Engineer: What is the target, and where on it does the binder sit?

Analyst: It is a polymerase nucleotidyl transferase domain-containing protein from an unclassified Elusimicrobiota bacterium. Proteins of this family transfer nucleotidyl groups from nucleotides onto acceptor molecules. The binder is a nanobody, and its modelled site combines two kinds of surface. One is a helical face with Lys62, Ile65, Lys66, Ile68 and Phe69. The other is a set of loops and strands with Leu39, Asp42, Asp44, His72, Asp74 and Gln76. So there is grease, positive charge on the helix and negative charge beside it.

Engineer: Here are the sequences, numbered sequentially along each chain rather than by an antibody scheme.
Target: MSKKINRKIKQYLKEINSLLPIKYAYVFGSYMNKHYDPLASDIDIAIFSNTINIKNRHDYTKMCIKSIFKYHLDIQPLLFNTRDLVATGNTFIEQEIKTRGHKIWG
Starting nanobody: EVQLVESGGGLVQAGGSLRLFCAASGFPVSSYMMAWLRQAPGKRREWVALINRLGITVYADSVKDRFTISRDNAKNTVSLQMNSLKPEDTAIYFCARGVSEDDPLWGQGTQVTVSS

Folding the sequences together gives this model.
Amino acid sequence: MSKKINRKIKQYLKEINSLLPIKYAYVFGSYMNKHYDPLASDIDIAIFSNTINIKNRHDYTKMCIKSIFKYHLDIQPLLFNTRDLVATGNTFIEQEIKTRGHKIWG
Amino acid sequence: EVQLVESGGGLVQAGGSLRLFCAASGFPVSSYMMAWLRQAPGKRREWVALINRLGITVYADSVKDRFTISRDNAKNTVSLQMNSLKPEDTAIYFCARGVSEDDPLWGQGTQVTVSS
Repeated sequence: MSKKINRKIKQYLKEINSLLPIKYAYVFGSYMNKHYDPLASDIDIAIFSNTINIKNRHDYTKMCIKSIFKYHLDIQPLLFNTRDLVATGNTFIEQEIKTRGHKIWG
Repeated sequence: EVQLVESGGGLVQAGGSLRLFCAASGFPVSSYMMAWLRQAPGKRREWVALINRLGITVYADSVKDRFTISRDNAKNTVSLQMNSLKPEDTAIYFCARGVSEDDPLWGQGTQVTVSS
């Protein structure tokens, strides 16, 4: 992952953290895939926070998306409660985020 | 080969409505976040609305509750419904693929003029 892009992602996460406390964050998805698809330009970021629940996830997701414009990166945030990271049996989190992803916060 | 073409602009009176269309070729709109931006004379280009790959939409505060971005995957188009138009909405409107500066793609723009 480019040092310039990595720096911008960390700046983005620092801003988000001031609004939504982040426990962990991972970059994952096609950006991490060695078999590049030139049509897959988004940077998928999984954000884990104790604050996130079913009632507030949508509004916080909109806030995270709205914040991407100043960083000029096509960031696609996915928000989870921190408990989802340690819960076993979630195949998507285990495989795509924890195994294939890259931790960039926490 | 990849291209965005905006249409639907025009002259409309304040309080009126207008619908802009963005036709994409060379890539599926469903695979990217898509955005509308605008630039008024003498001002910097500003973002207006965005729809991500999951269909989540966000809007600039100045247009929230008046504008609606939508995507038609079958027609490979993105549209912007603009209601309750104000003279301050006068600008050239651009459809863009994403917000990245590294691989920018937007169309030629379509002029929207709102008269009082």

Analyst: Keep in mind that the structures and the binding outcomes here are all computed; none has been measured. In the starting model, CDR2 covers the helix: Leu50 meets Phe69, while Ile56 and Val58 rest against Lys62 and Ile65. Arg53 forms salt bridges with Asp42 and Asp44. In CDR1, Tyr32 meets Leu39 and Met33 meets Ile68 and Asp74. In CDR3, Val99 sits against Ile68, Phe69 and His72, and Glu101 hydrogen-bonds to His72. This is the first working design.

Engineer: The first mutant pairs S31L in CDR1 with G98N in CDR3. How does it do?

Analyst: It is a large predicted loss, so the working design stays. Ser31 has no steady contact with the target, and Gly98 only grazes the target's Asp74. With both mutations the model no longer settles on a binding pose, so there are no new contacts to read. Asn is bulkier than Gly and may crowd the CDR3 loop, but that is an inference, and the pair cannot be split.

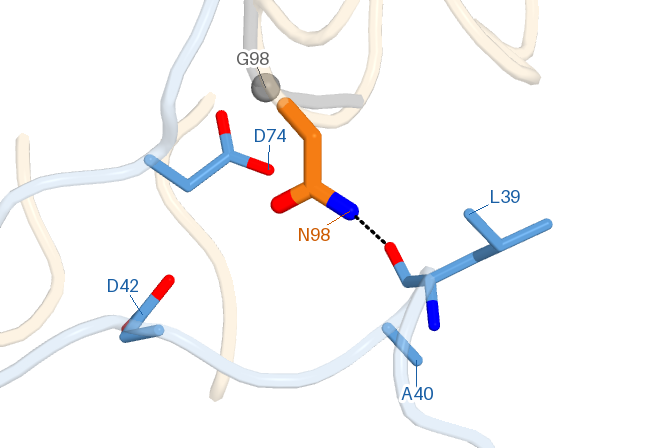
Close-up of G98N near the target's Leu39, Ala40, Asp42 and Asp74, with the old side chain gray, the new one orange and the target's residues blue. The close-ups each come from a single predicted structure, whose polar contacts are dashed; the description keeps to bonds found in a majority of the models.

Engineer: Now Y32I in CDR1 with R53Y in CDR2.

Analyst: This mutant is predicted to diminish binding greatly, and it is dropped. Tyr32 hydrogen-bonds to the backbone of the target's Leu39 and packs against that residue. Arg53 touches Asp42 and Gln76 and holds salt bridges to Asp42 and Asp44. The mutant has no reliable pose. A likely reason is charge: Tyr cannot replace Arg's positive charge opposite two acids. How much Y32I adds is unknown.

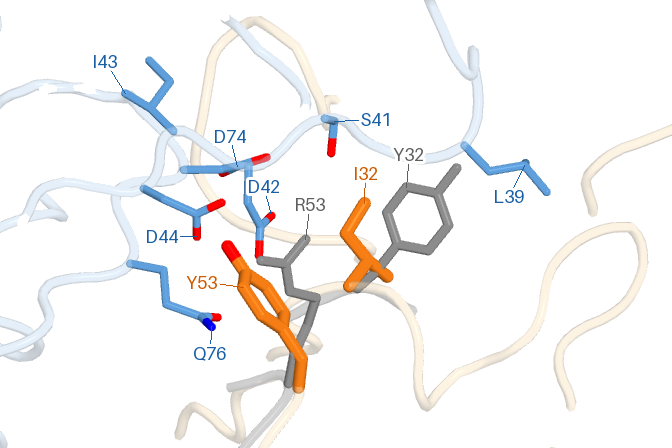
Close-up of Y32I and R53Y, laid onto the working design's pose, with the target's Leu39, Ser41, Asp42, Ile43, Asp44, Asp74 and Gln76.

Engineer: What about Y32F with S100R, the second one in CDR3?

Analyst: The pair outperforms the working design in silico, a plain predicted gain, and both mutations are carried forward. Position 32 actually gives something up: Phe32 loses the hydrogen bond and the Leu39 contact and only brushes Ala40. At position 100, Ser's backbone hydrogen bond to Asp74 gives way to Arg100 packing against that same residue. The gain may come from placing a positive side chain beside a negative one, though the two mutations are not tested apart.

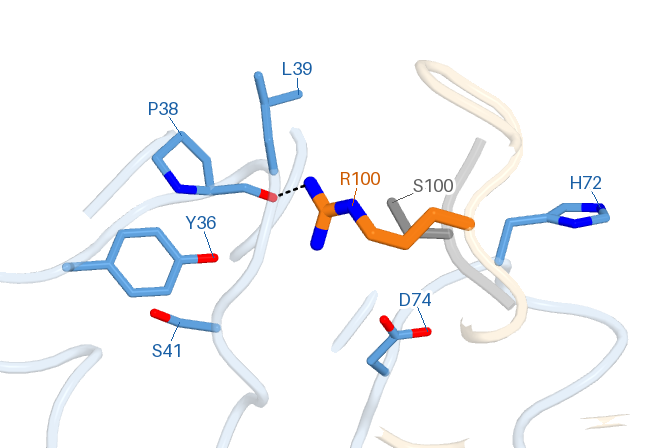
Close-up of S100R with the target's Tyr36, Pro38, Leu39, Ser41, His72 and Asp74.

Engineer: Same two positions again: F32Y with R100D.

Analyst: A large predicted loss; Phe32 and Arg100 stay. Since F32Y only restores the starting residue, this mutant is the starting design with Asp at position 100. No dependable pose comes out of the model. Asp100 would put a negative charge near the target's Asp74, where repulsion is a reasonable inference.

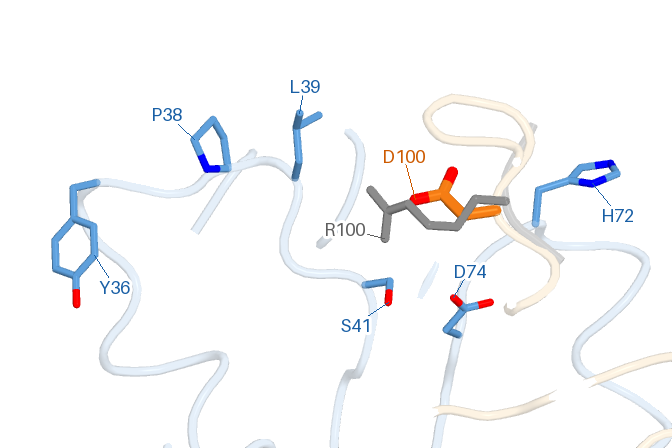
Close-up of R100D with the target's Tyr36, Pro38, Leu39, Ser41, His72 and Asp74.

Engineer: Then L54M in CDR2 with R100L.

Analyst: It underperforms by a wide margin in silico, and the working design is unchanged. Leu54 has only a glancing contact with the target's Gln76, whereas Arg100 packs against Asp74. The mutant's pose is unreliable, so its contacts are unknown. Leu100 has no charge to offer Asp74, which may be the larger problem, but L54M is not cleared of blame.

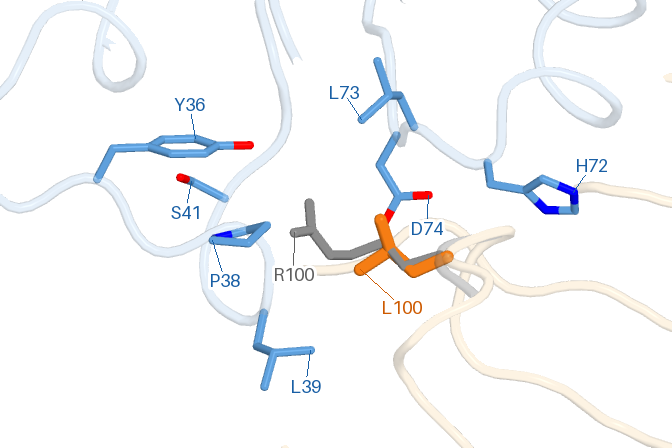
Close-up of R100L with the target's Tyr36, Pro38, Leu39, Ser41, His72, Leu73 and Asp74.

Engineer: Next, I56D in CDR2 and V99T in CDR3.

Analyst: Binding is predicted to fall sharply, and neither mutation is kept. Ile56 packs on the target's Lys62 and Ile65. Val99 packs on Ile68, Phe69, His72 and Leu73, and its backbone hydrogen-bonds to Asp74. The mutant yields no trustworthy pose. Both mutations replace a greasy side chain with a more polar one against largely nonpolar surface, a plausible cause. A lysine near Asp56 does not rescue the pair.

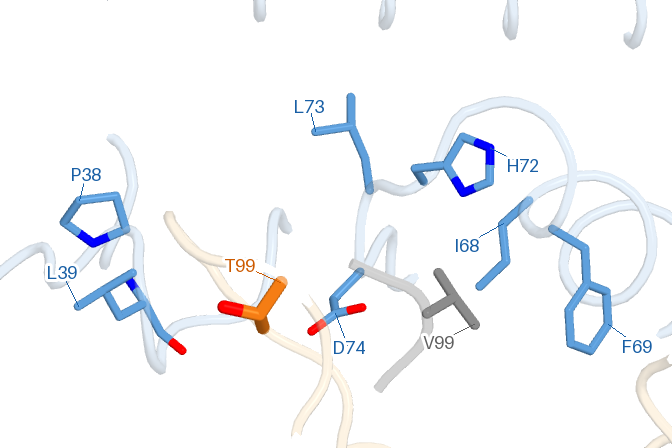
Close-up of V99T, laid onto the working design's pose, with the target's Pro38, Leu39, Ile68, Phe69, His72, Leu73 and Asp74.

Engineer: M33L in CDR1 with R100S?

Analyst: That is another large predicted loss, and the working design stands. Here the pose is readable. Met33 packs on the target's Ile68 and Asp74, but Leu33 only skims Ile68. Arg100's packing on Asp74 shrinks to faint touches by Ser100 on His72 and Asp74. Val58, itself unchanged, also loses its contact with Lys66. Both new side chains are shorter and probably reach less of the surface.

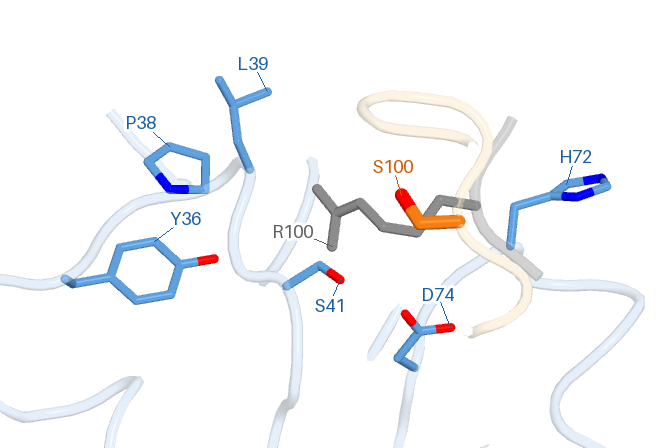
Close-up of R100S with the target's Tyr36, Pro38, Leu39, Ser41, His72 and Asp74.

Engineer: Try R53Y again, this time with D103N in CDR3.

Analyst: The mutant underperforms in silico, a plain loss rather than a large one, and is not adopted. Arg53 has salt bridges to Asp42 and Asp44, packing on Asp42 and Gln76, and a backbone hydrogen bond to Gln76. Tyr53 keeps only the packing on Gln76. Asp103 packs on Leu39, while Asn103 has no steady contact. There is some compensation: Asn52 now hydrogen-bonds to Gln76, and Ile56 reaches His58. The missing positive charge opposite the two acids is again the likeliest explanation.

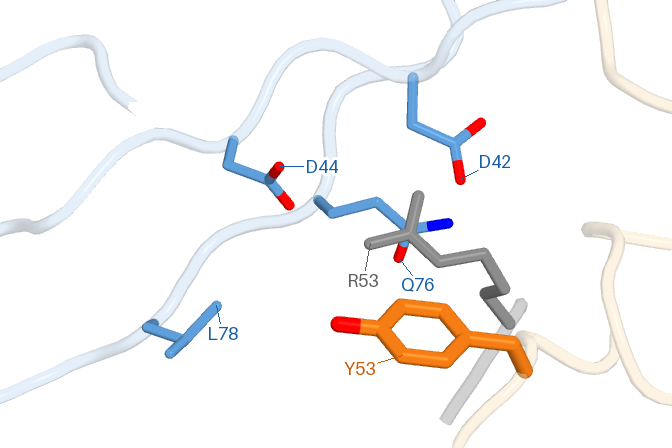
Close-up of R53Y with the target's Asp42, Asp44, Gln76 and Leu78.

Engineer: What do M33R and E101H do together?

Analyst: They are predicted to diminish binding greatly, and the working design keeps Met33 and Glu101. Met33 packs on the target's Ile68 and Asp74; Glu101 packs on His72. No pose of the mutant can be relied on. Arg33 would bring a charge up against greasy Ile68, which may cost more than the nearby Asp74 repays. The effect of E101H cannot be separated out.

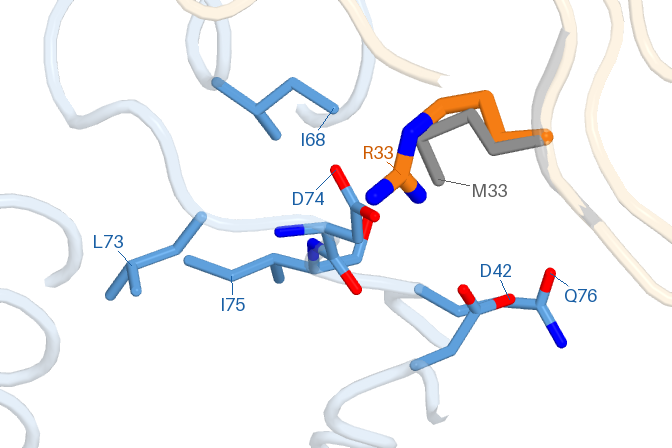
Close-up of M33R, laid onto the working design's pose, with the target's Asp42, Ile68, Leu73, Asp74, Ile75 and Gln76.

Engineer: And two CDR2 mutations, N52W and L54Q?

Analyst: A large predicted loss, so both are left out. The old contacts are slight: Asn52 brushes the target's Ile65 and Gln76, and Leu54 brushes Gln76. The mutant finds no stable pose. Trp is far larger than Asn and may not fit between CDR2 and the target, but such light contacts do not really explain so large a drop.

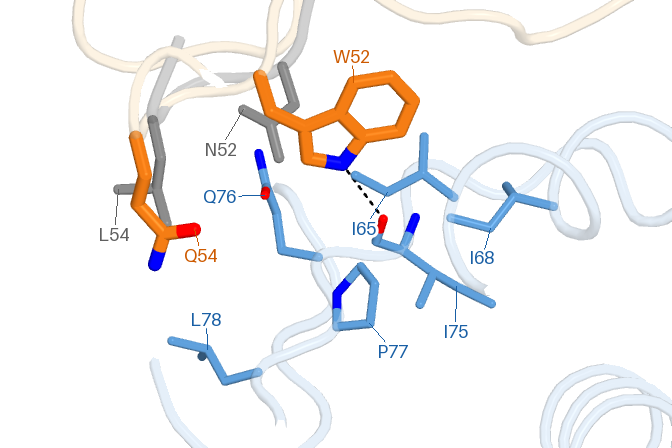
Close-up of N52W and L54Q with the target's Ile65, Ile68, Ile75, Gln76, Pro77 and Leu78.

Engineer: Position 52 again, as N52D, together with F32L.

Analyst: This mutant is predicted to boost binding, a plain gain, and becomes the working design. It now carries Leu32, Asp52 and Arg100. Phe32 only brushes Ala40, while Leu32 packs on Ala40 and Ser41. Asn52's faint touches become firm packing on Ile65 and Gln76, plus a hydrogen bond to Gln76. Elsewhere, Met33 packs on Asp42 and hydrogen-bonds to it through its backbone, and Ile56 reaches His58. Fuller contact at both mutated positions fits the gain, but does not say which one matters more.

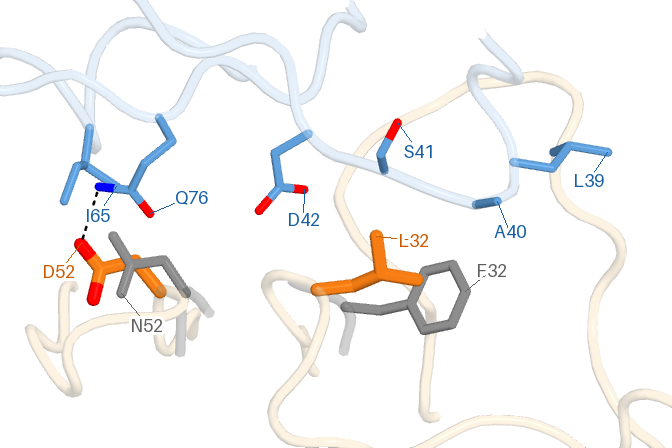
Close-up of F32L and N52D with the target's Leu39, Ala40, Ser41, Asp42, Ile65 and Gln76.

Engineer: On that background, L50Q in CDR2 with R100S.

Analyst: In silico it falls far behind, and the working design does not change. Leu50 packs on the target's Phe69. Arg100 is by now well engaged: it packs on Pro38 and Asp74, forms a salt bridge with Asp74 and hydrogen-bonds to Pro38's backbone. The mutant's pose is too uncertain to read. Polar Gln50 is a poor match for Phe69, and Ser100 cannot form the salt bridge; either could contribute.

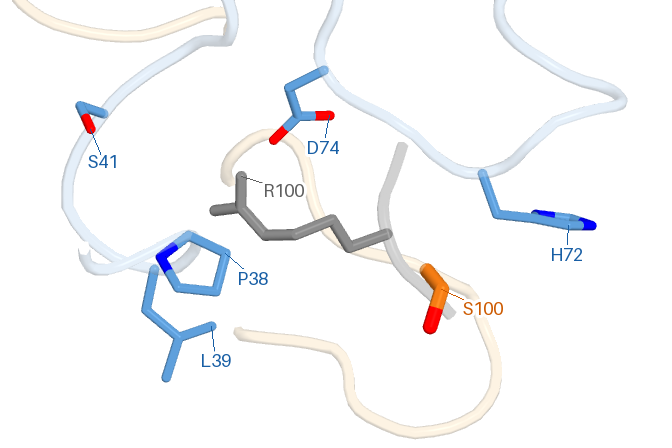
Close-up of R100S, laid onto the working design's pose, with the target's Pro38, Leu39, Ser41, His72 and Asp74.

Engineer: How about Y59I in CDR2 with R100P?

Analyst: Binding is predicted to drop by a large amount, and the pair is rejected. Position 59 hardly changes, since Tyr and Ile both just graze the target's Lys66. Pro100 keeps only light touches on His72 and Asp74, without Arg's salt bridge or its contacts with Pro38. Glu101 also loses its hydrogen bond to His72, while Met33 gains packing on Ile75. The contacts point towards R100P, probably through the lost charge, though they do not prove it.

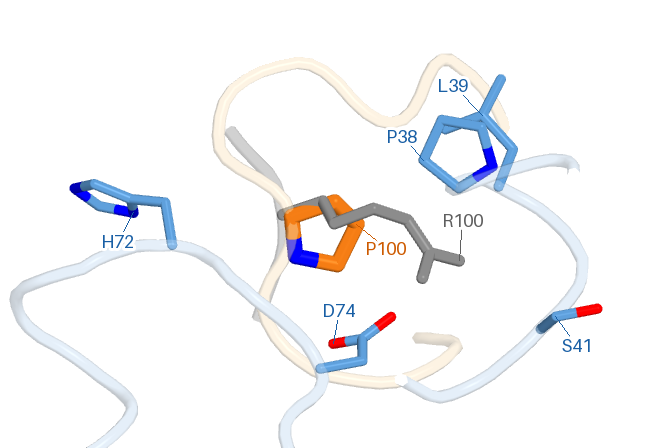
Close-up of R100P with the target's Pro38, Leu39, Ser41, His72 and Asp74.

Engineer: D52N would undo an accepted mutation. Here it comes with I56L.

Analyst: The result is a large predicted loss, and Asp52 and Ile56 remain. Asn52 still packs on Ile65 but loses Gln76 and its hydrogen bond. Leu56 keeps Lys62 and Ile65 but no longer reaches His58 or Thr61. Met33 loses both its packing on Asp42 and its backbone hydrogen bond there. Ile and Leu are equally greasy, so at position 56 side-chain shape may matter; the pair leaves that open.

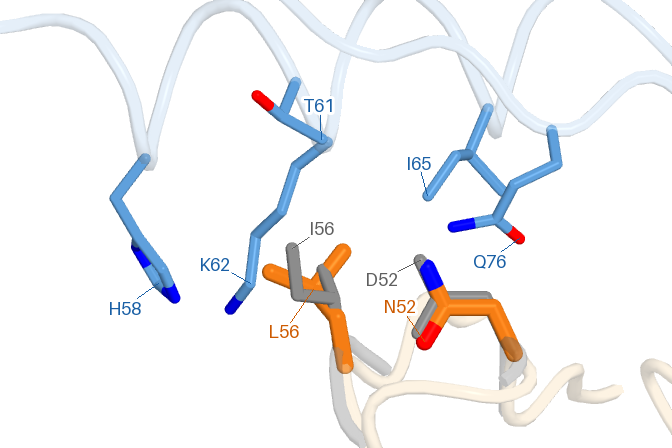
Close-up of D52N and I56L with the target's His58, Thr61, Lys62, Ile65 and Gln76.

Engineer: Now L50W with V99L, both swapping one greasy residue for a larger or longer one.

Analyst: The mutant greatly underperforms in silico, and the working design holds. Leu50 packs on the target's Phe69. Val99 packs on Ile68, Phe69 and His72 and makes a backbone hydrogen bond to Asp74. No pose emerges with confidence. Both positions already face the same patch, so the added bulk may simply not fit.

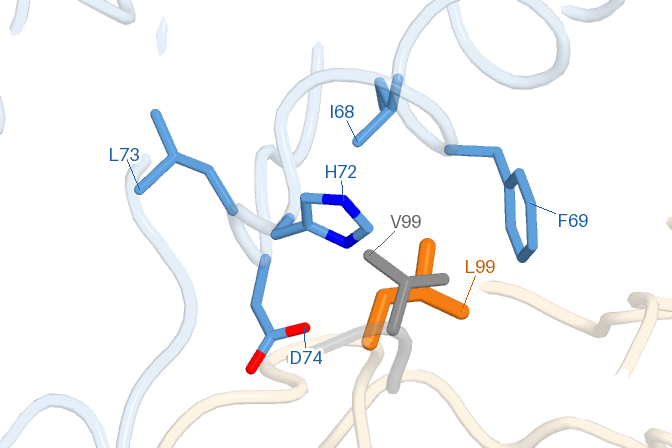
Close-up of V99L with the target's Ile68, Phe69, His72, Leu73 and Asp74.

Engineer: Further along CDR3, D103K with P104R?

Analyst: A plain predicted gain, and both mutations join the working design. Asp103 only grazes the target's Leu39, and Lys103 has no steady contact at all. Pro104 touches nothing, but Arg104 packs on Leu39, and the neighbouring Leu105 now does too. Arg53 gives up its packing on Gln76. The added cover over Leu39 is a reasonable explanation, and it favors P104R without excluding a role for D103K.

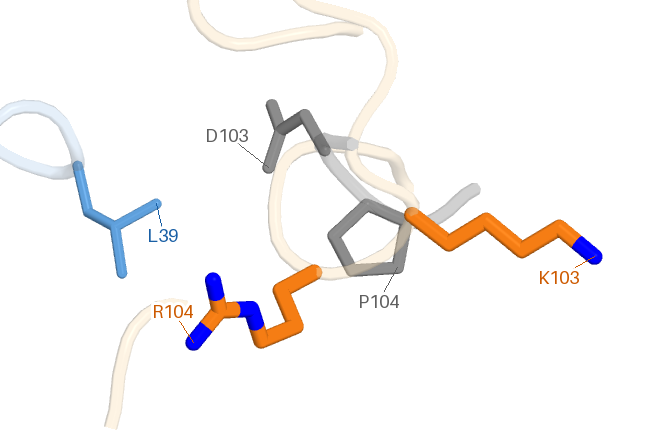
Close-up of D103K and P104R with the target's Leu39.

Engineer: And L32Y with R100S, which puts the starting residues back at both positions?

Analyst: It is predicted to diminish binding, a plain loss, so Leu32 and Arg100 stay. Tyr32 packs on Ala40 but not Ser41. Ser100 hydrogen-bonds to His72's backbone and, through its own backbone, to Asp74, but the packing on Pro38 and Asp74 is gone. Met33 loses its contacts with Asp42, and Arg97 loses a hydrogen bond to Leu39's backbone. Met33 gains Ile75 and Lys103 gains Leu39, apparently not enough to compensate for the lost contacts.

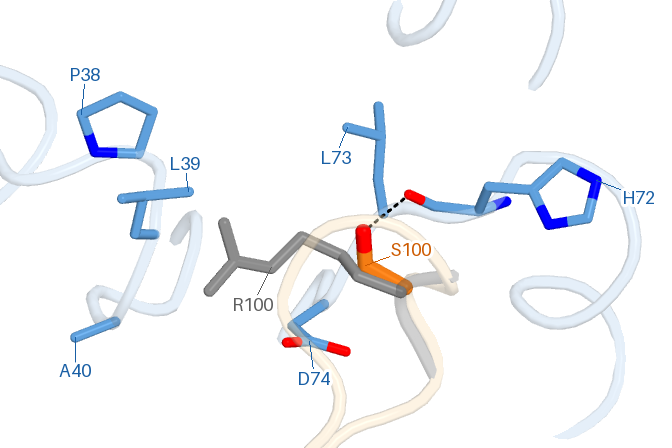
Close-up of R100S with the target's Pro38, Leu39, Ala40, His72, Leu73 and Asp74.

Engineer: So which design is the overall best?

Analyst: The one carrying Y32L, N52D, S100R, D103K and P104R. It is predicted to bind far better than the starting nanobody, and its modelled interface is confident.
Final nanobody: EVQLVESGGGLVQAGGSLRLFCAASGFPVSSLMMAWLRQAPGKRREWVALIDRLGITVYADSVKDRFTISRDNAKNTVSLQMNSLKPEDTAIYFCARGVREDKRLWGQGTQVTVSS

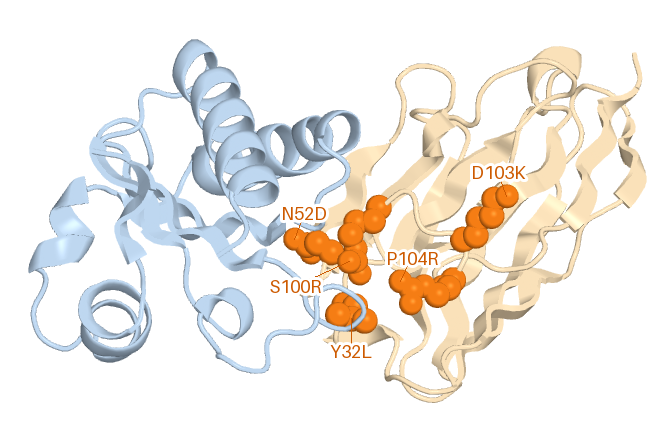
The whole final complex, with the target pale blue, the binder pale orange and the side chains that differ from the start shown as orange spheres.

Engineer: What does this target want from a binder?

Analyst: The predictions favor matching each part of the site with its own chemistry. Against the helix, they favor compact greasy side chains: Leu50 on Phe69, Ile56 and Val58 around Lys62 and Ile65, and Val99 on Ile68 and Phe69. Polar or bulkier replacements at 50 and 99, and Asp or Leu at 56, all appear in mutants with large predicted losses, though always alongside another mutation.

Against the acids, they favor positive charge. Arg53 pairs with Asp42 and Asp44, and both mutants with Tyr there do worse. Arg100 pairs with Asp74, and every mutant that replaces it, with Asp, Leu, Ser or Pro, loses ground. Each has a second mutation, so the case is consistent rather than proven. Arg97, never mutated, also forms salt bridges with Asp42 and Asp74 in the final model.

Between these zones, Met33 is best left alone, as neither Leu nor Arg does well in its place. Asp52 suits Gln76, while Trp there comes with a large loss. At position 32, Leu is the favored choice, with contacts on Ala40 and Ser41, but its own share of the gain is unknown. Arg104 adds cover over Leu39.

What to avoid, then, is negative charge facing Asp74, loss of the arginines, and polar or oversized side chains against the helix. Testing the paired mutations singly would show which of them carry the predicted effects.